Q: The target is a bacterial tRNA/rRNA methyltransferase SpoU type domain-containing protein.

Target sequence: MADKRYSCIGLYNPKSPENVGSVMRAAGCYNVASVFYTGKRYERARDFITDTKKVHQDIPLIGIDDLKKIIPLGCIPVAVEMVEGARPLPEYTHPDRAIYIFGPEDGSLGKDVLEWCEDVIYIPTTGCMNLAATVNVVLYDRLAKGNNTRSGPKFG

Starting minibinder: DEEEEIERFFREAMRKFREDYRRIRAANGDDGPLSEADMEQARQLLRVRQQQAEDDIREVRRRRQ

Computed backbone of the complex, before any changes:
């Protein structure tokens, strides 16, 4: 386990409480530090549905106005989006500290989001993947690559 | 090394934020989504912790110039 490394997740305007719930379950499995989201669609849909207990309540799930403004200091923002110039995930070396940014279920990250993301990666599949599935693939790829990350100062 | 010190401040701030979040959850009974008021409290605490780390880092850089 790479406990001296840091990862968190940013969800841009997610829609589905089921997807956000599945992302939170993945966060628990991969020791993700926090999950941030923008927009109001998820909150409105969540509030309309009867609440259920969440297994991973210890991981912060924080609604915010702008993902750029809350990037933890020292984290590399890595957008996950199939656009021109994106690097394929299998060839990607993850940063020691990262915030992974995922677009909405029914759209993509816009140029104004991509402009401030230092890296842009994609999963080279033939079809589109569900949001939570995409998150799981990226997080597992990070886990599988282990200590093969781009170095910052190591924590003792 | 400056990078190691910056990393320490960041990690400490985020660790403290997670403790803040746990306290908010515990006060709310650990079930369901946070109320709007509790979410705003969590946002404010996150800002405070990040500002603390930024201030500490700025001070380190000031000493080294």
């Amino acid at each position: 386990m790479a406990d001296k490394r840091y990862s968190c997740i940013g969800l841009y305007n997610p829609k589905s409480p089921e997807n956000v719930g599945s992302v939170m379950r993945a966060a628990g499995c991969y020791n993700v530090a926090s999950v941030f989201y923008t927009g109001k669609r998820y909150e409105r849909a969540r509030d309309f549905i009867t609440d259920t207990k969440k297994v991973h309540q210890d991981i912060p799930l924080i609604g915010i106005d702008d993902l750029k403004k809350i990037i933890p200091l020292g984290c590399i923002p890595v957008a996950v989006e199939m656009v021109e110039g994106a690097r394929p995930l299998p060839e990607y070396t993850h940063p020691d500290r990262a915030i992974y940014i995922f677009g909405p279920e029914d759209g993509s990250l816009g140029k104004d989001v991509l402009e401030w993301c230092e890296d842009v990666i994609y999963i080279p599949t033939t079809g589109c993947m569900n949001l939570a599935a995409t998150v799981n693939v990226v997080l597992y790829d990070r886990l599988a690559k282990g200590n093969n990350t781009r170095s910052g100062p190591k924590f003792g | 090394d400056e990078e190691e010190e910056i990393e320490r401040f960041f990690r400490e701030a985020m660790r403290k934020f997670r403790e803040d979040y746990r306290r908010i959850r515990a006060a709310n009974g650990d079930d369901g989504p946070l109320s709007e008021a509790d979410m705003e409290q969590a946002r404010q605490l996150l800002r405070v912790r990040q500002q603390q780390a930024e201030d500490d880092i700025r001070e380190v850089r000031r000493r080294r110039q």

A: All structures and outcomes here are model-based predictions, untested by experiment.

Q: Binder E4 and D30 have no steady contact with the target. Is E4->I/D30->T a downgrade from the starting design?

A: No, it is predicted to be a lateral move. Neither new side chain engages the target, which probably explains the indifference. The start remains the incumbent, the best design so far.

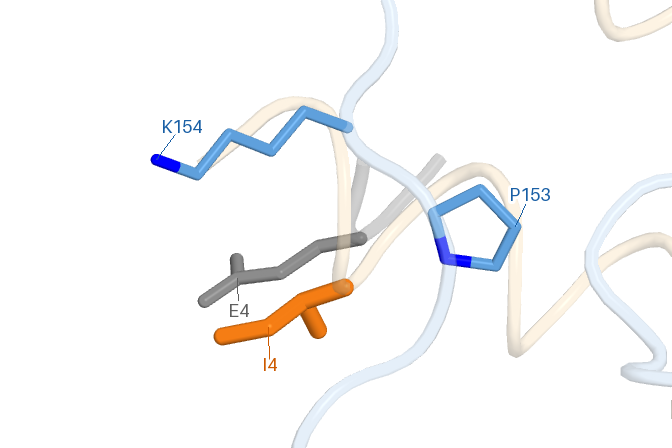
E4->I near target P153 and K154, with old side chains gray, new ones orange and target residues blue. Only one of the repeated predictions is pictured each time, with dashes for its possible hydrogen bonds; only those that persist from model to model count as bonds in the text.

Q: Binder G32 makes no lasting contact, and E54 grazes target L73. Would G32->Q/E54->F compromise the hold?

A: Yes, the predicted hold weakens. Q32 finds no partner and F54 still only grazes L73. The contacts don't explain the decline, though the loop may need glycine's flexibility.

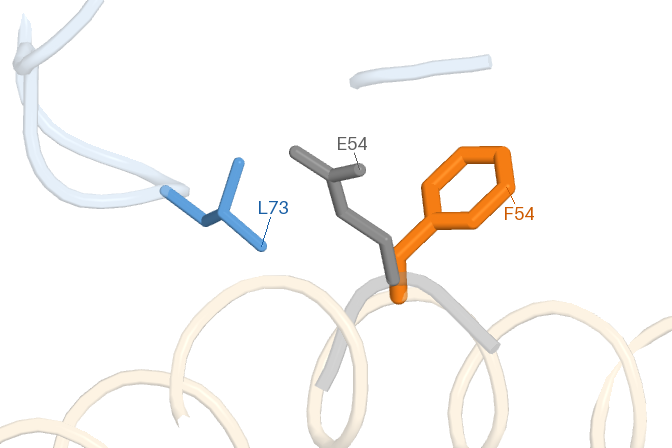
E54->F beside target L73.

Q: Binder F10 rests against target Y6, P72, L73, C75 and R97, and L46 against target F36. What does F10->E/L46->E do to binding?

A: It severely impairs predicted binding, and the binder can no longer be placed reliably. Burying carboxylates against largely nonpolar patches is probably costly, though either replacement could be responsible.

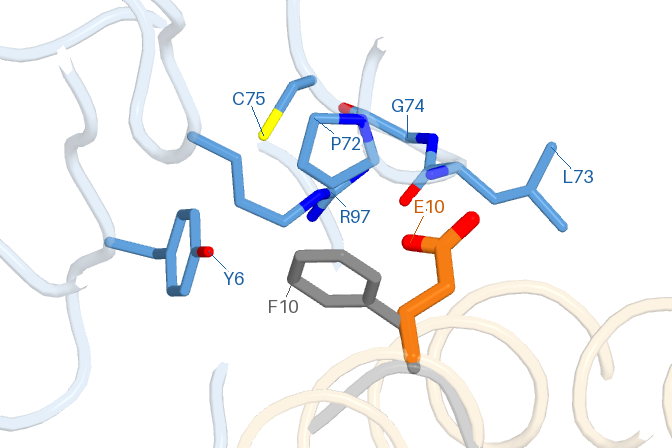
F10->E laid onto the earlier pose, with target Y6, P72, L73, C75 and R97.

Q: Binder E7 touches target F155 and forms a salt bridge with R97, while binder R11 brushes target D3 and K4. Is E7->D/R11->E harmful or helpful?

A: Neither, by prediction. The shorter D7 keeps the salt bridge but loses the packing, and E11 just brushes K4. That packing seems dispensable. The incumbent stays.

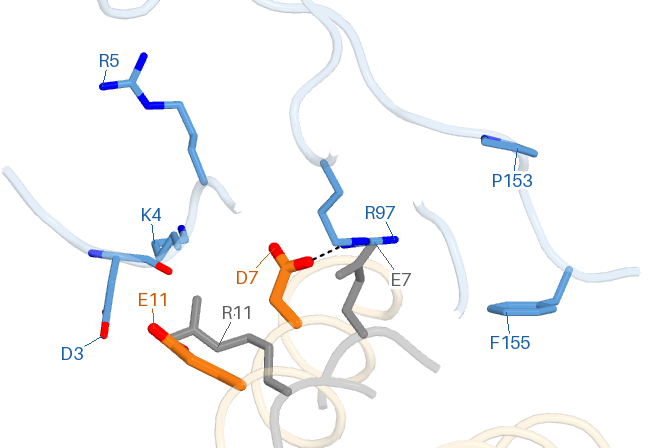
E7->D/R11->E near target D3, K4, R97 and F155.

Q: With binder E7 paired to target R97 and L46 lying on target F36, does E7->D/L46->Y make the binder stickier?

A: Yes, it is predicted to be stickier, and becomes the incumbent. D7 retains the salt bridge. Y46 covers target F36 and I70 and hydrogen-bonds to the I70 backbone, while binder R18 gains a bond to the target D58 backbone. Since D7 appeared in a neutral step, tyrosine is the likelier contributor, offering a broad ring and a polar tip.

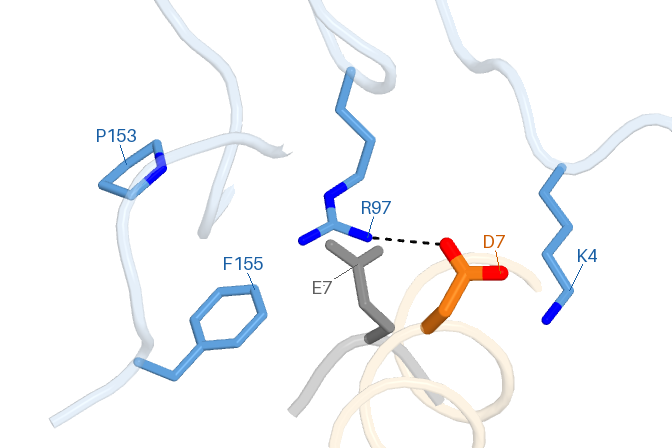
E7->D near target K4, R97 and F155.

Q: Binder E4 now skims target K4, and M39 leans on target I62. Should E4->R/M39->K count as a downgrade?

A: Yes, a large predicted downgrade. R4 has no steady partner. K39 trades I62 for a salt bridge with target E43, and binder P33 leaves target R46. An exposed charge pair may be poor compensation for nonpolar packing, even with new contacts from binder R11 to target K4 and R5.

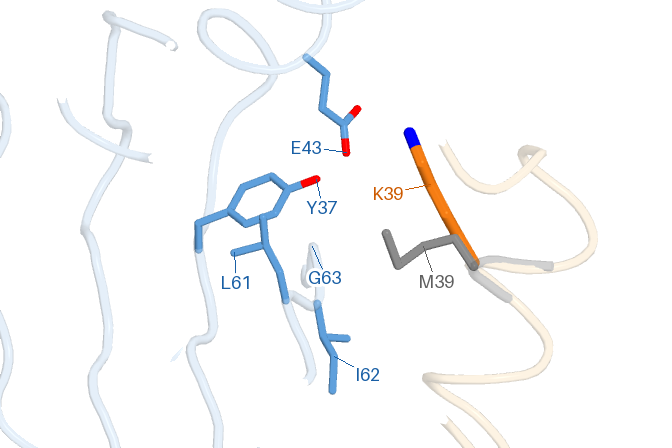
M39->K among target Y37, E43 and I62.

Q: Binder D31 has no stable contact, and M39 touches target I62. Would D31->S/M39->L loosen the grip?

A: Yes, the modelled grip is looser. S31 stays unengaged and L39 still meets I62, so the contacts give no clear cause. Branched leucine may fit less well than flexible methionine, or the loop may miss its aspartate.

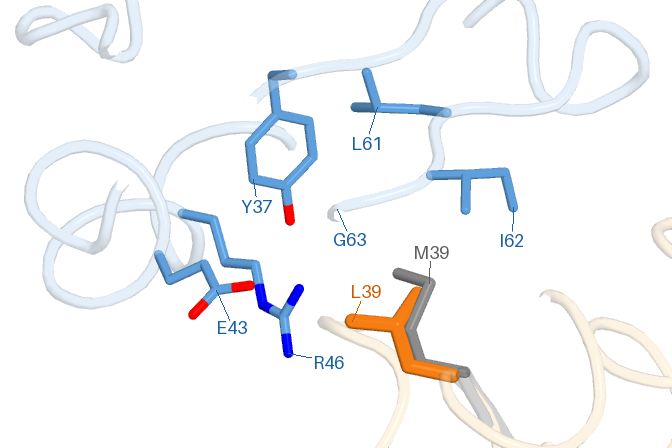
M39->L near target Y37, L61 and I62.

Q: Binder Y21 lies over target P60 and I62 and hydrogen-bonds to the L61 backbone. Binder R25 grazes target Q57. How does Y21->F/R25->L affect binding?

A: It impairs predicted binding. F21 keeps the packing but lacks the hydroxyl for that bond, and L25 still grazes Q57. The missing bond is a plausible cause, although it is not modelled in every design with Y21.

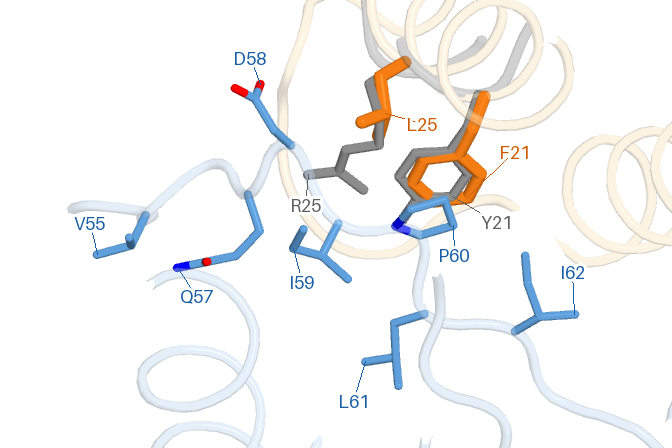
Y21->F/R25->L near target Q57, P60, L61 and I62.

Q: Binder M39 sits against target I62, and binder R61 lies along target F155, bonding to its backbone. Does M39->Y/R61->W hurt or help?

A: It is predicted to hurt greatly, leaving no trustworthy arrangement of the complex. Either bulky ring might crowd the interface. Every replacement of M39 so far accompanies a decline, but never on its own.

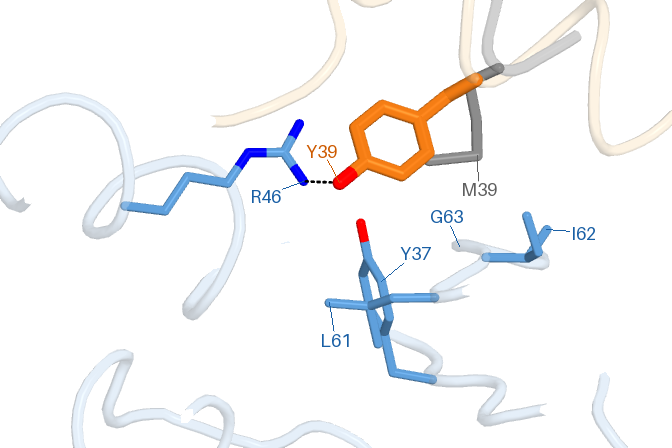
M39->Y near target Y37, L61 and I62.

Q: Binder F10 contacts target Y6, P72 and R97, and binder R61 holds target F155 and its backbone. Is F10->R/R61->I stickier?

A: Yes, stickier by prediction, and it is the new incumbent. R10 stretches along target L73, G74 and R97, I61 keeps the F155 packing, and binder Q50 gains a bond to the target I71 backbone. Yet R10 sits near the like charge of R97, and binder D7 loses its salt bridge. Perhaps removing the phenyl ring lets the helices settle differently, but the contacts don't clearly explain the gain.

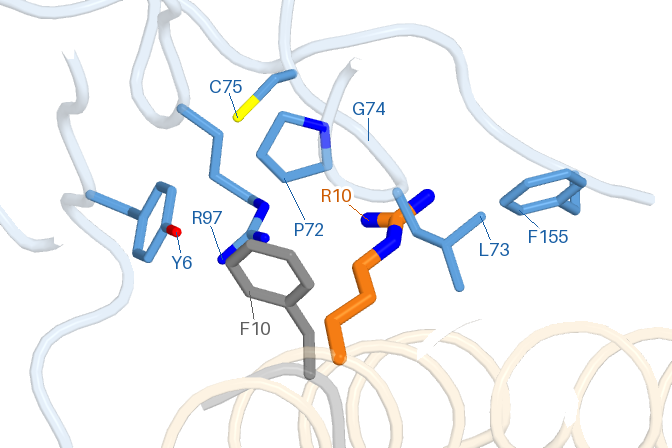
F10->R among target Y6, L73, G74 and R97.

Q: Binder A53 lightly touches target L73, and I61 rests on target F155. Is A53->G/I61->R a downgrade?

A: No, the predictions put it level with the incumbent, which stays. G53 remains marginal, and R61 recovers the backbone bond while still lying on F155. Arginine's long hydrocarbon stem can apparently stand in for isoleucine.

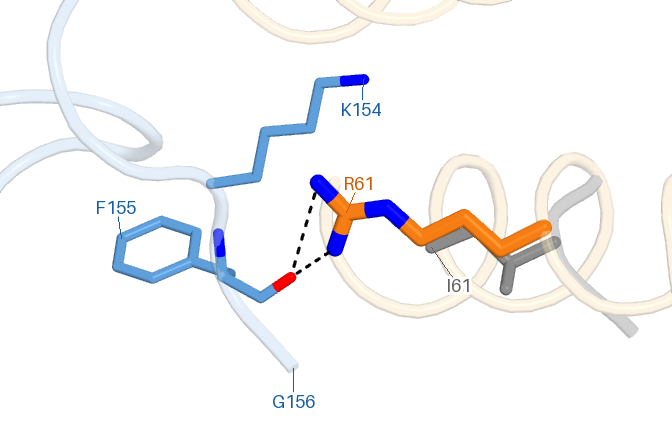
I61->R near target K154 and F155.

Q: Binder E36 sits near the like charge of target E43, and I61 meets target F155. Would E36->F/I61->V compromise the hold?

A: Yes, a weaker hold is expected. F36 removes the repulsion but finds no partner, V61 still reaches F155, and binder Q50 shifts its backbone bond from target I71 to L73. An exposed ring or valine's smaller surface could be the cost.

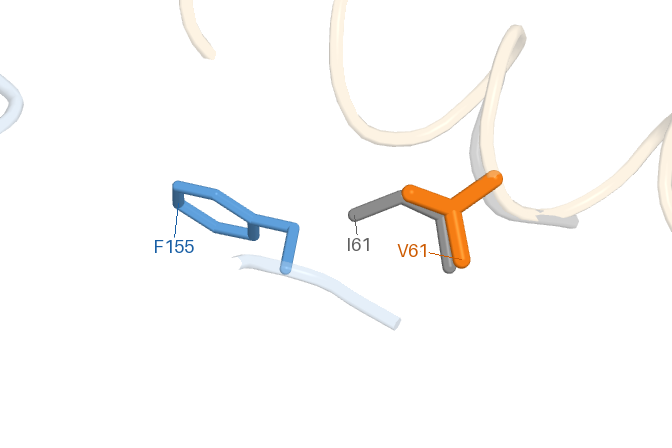
I61->V beside target F155.

Q: Binder Y21 covers target P60 and I62. Binder Y46 covers target F36 and I70 and bonds to the I70 backbone. Explain what Y21->H/Y46->G does.

A: It sharply impairs predicted binding, and no dependable binding position emerges. Histidine is smaller and more polar, while glycine removes the side chain and can destabilize a helix. Both nonpolar patches probably lose cover at once.

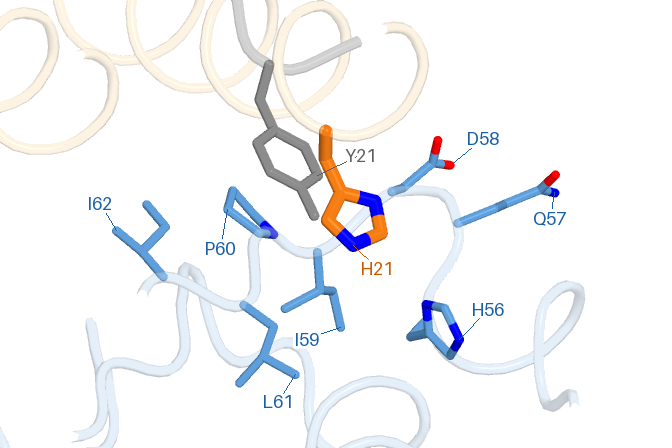
Y21->H near target P60, L61 and I62.

Q: Binder Y46 spans target F36 and I70, whereas A53 only skims target L73. Is Y46->V/A53->F harmful or helpful?

A: Very harmful, according to the predictions. V46 touches F36 but loses both the packing and the bond at I70. F53 settles against L73, while binder R10 loses L73 and G74. Valine is probably too short, and the new ring may also displace R10.

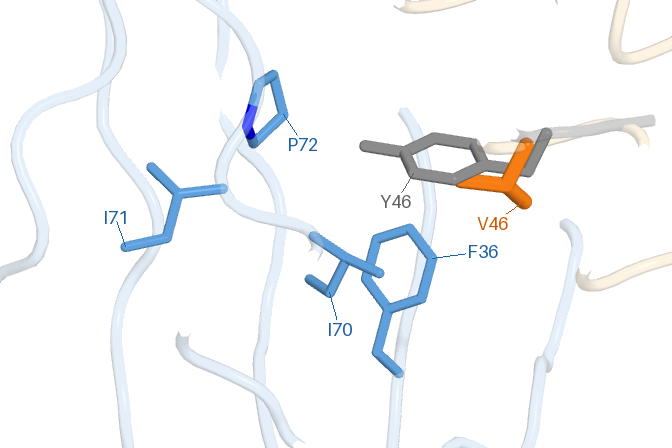
Y46->V near target F36 and I70.

Q: Binder D1 makes no steady contact, and I61 lies on target F155. Does D1->S/I61->R add stickiness?

A: No, predicted stickiness is about equal, so the incumbent stands. S1 stays free, and R61 touches F155 and bonds to the backbones of target K154 and F155. With arginine again matching isoleucine, the earlier F10->R/R61->I gain more likely comes from position 10.

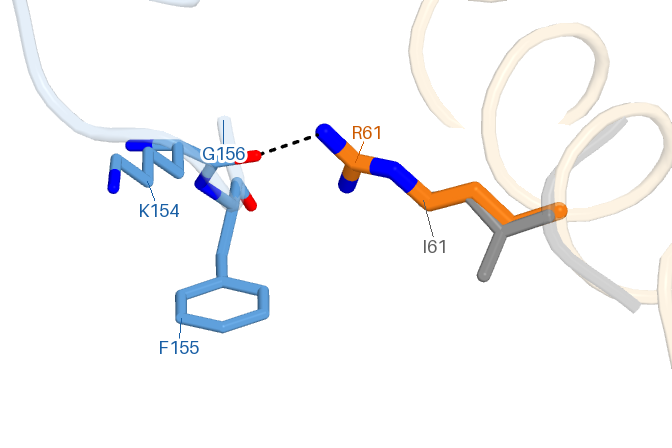
I61->R with target K154, F155 and G156.

Q: Binder A42 grazes target I62. Binder R43 bonds to the target G63 backbone and leans on I64, near the like charge of K40. Is A42->I/R43->A a downgrade?

A: Yes, a large one by prediction. I42 gains packing against I62, but A43 loses the bond and scarcely reaches I64. Binder R10 and M14 also lose packing. Arginine's anchoring may outweigh its repulsion, or the bulkier I42 may shift the binder.

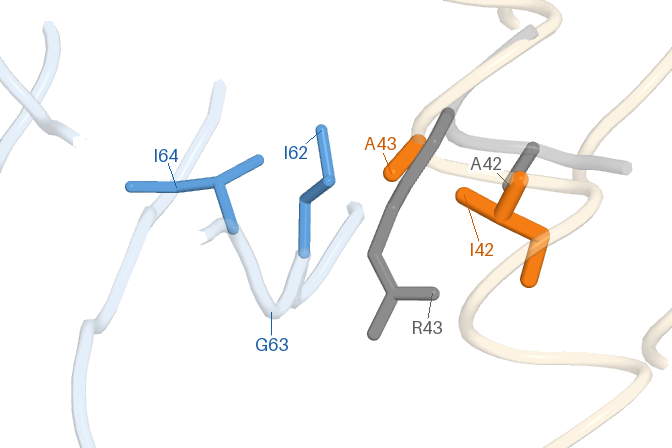
A42->I/R43->A beside target I62, G63 and I64.

Q: Binder R10 runs along target L73, G74 and R97, and D31 brushes target K54. Would R10->A/D31->Q weaken the hold?

A: Unlikely; the predicted hold stays about the same, and the incumbent is kept. A10 makes only glancing contact, Q31 none, and binder D7 regains its salt bridge with target R97. That may offset the lost packing, or shedding F10 may matter more than gaining arginine.

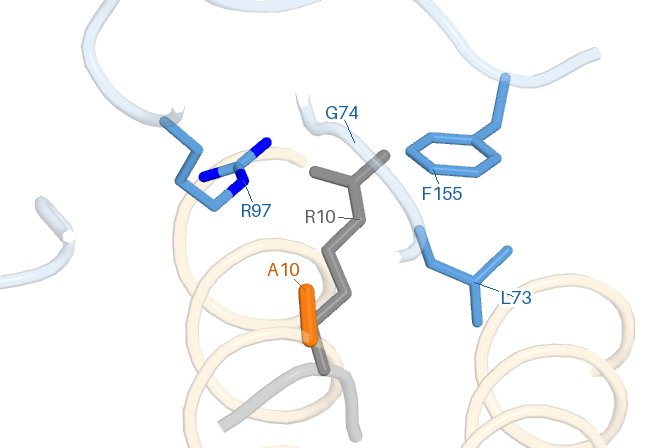
R10->A near target L73, G74 and R97.

Q: Binder F17 lies against target P60 and I62, and R18 bonds to the target D58 backbone. What does F17->Y/R18->W do to binding?

A: It greatly impairs predicted binding. Y17 bonds to target S34 and keeps P60 but leaves I62. W18 spreads over target A33, D58, I59 and P60, moving its backbone bond to A33. Despite the added contacts, the larger side chains may pry the binder from its fit on I62.

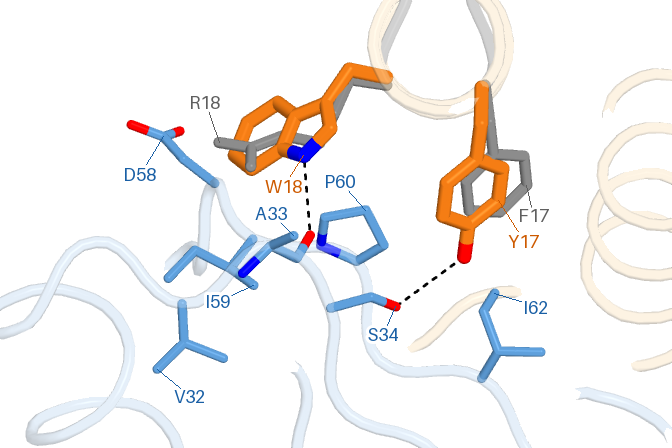
F17->Y/R18->W among target A33, S34, D58, P60 and I62.

Q: Which design is best overall?

A: The one carrying E7->D/F10->R/L46->Y/R61->I, predicted to bind far better than the start, with a confidently modelled interface.

Final sequence: DEEEEIDRFRREAMRKFREDYRRIRAANGDDGPLSEADMEQARQLYRVRQQQAEDDIREVIRRRQ

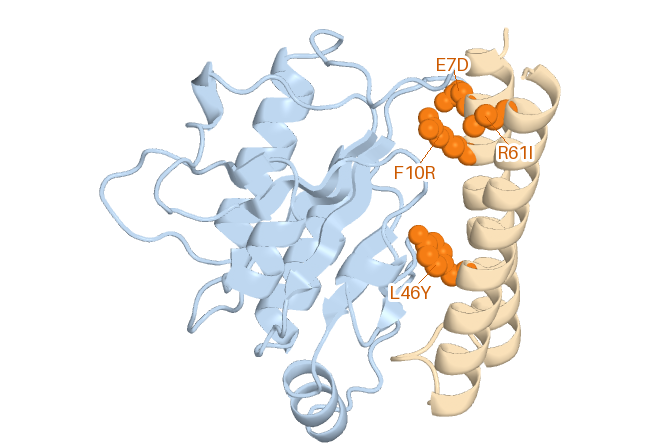
The final complex, with the target pale blue, the binder pale orange and side chains that differ from the start as orange spheres.

Q: What does this target want from a binder?

A: The predictions favor nonpolar cover for target P60 and I62, supplied by binder F17, Y21 and M39, and a tyrosine at binder 46 that spans target F36 and I70 and bonds to the backbone. Long polar side chains at binder 18, 43 and 50 reach the target backbone at D58, G63 and I71. Binder 61 can be isoleucine or arginine against target F155, and binder 10 seems to do better as arginine or alanine than as phenylalanine. Binder 1, 4 and 30 appear tolerant.

The predictions disfavor charges at binder 39 or 46, shrinking 43 or 46, dropping the Y21 hydroxyl, and extra bulk at 17, 18 or 39. Because replacements come in pairs, these assignments remain inferences, and added contacts alone do not ensure better predicted binding.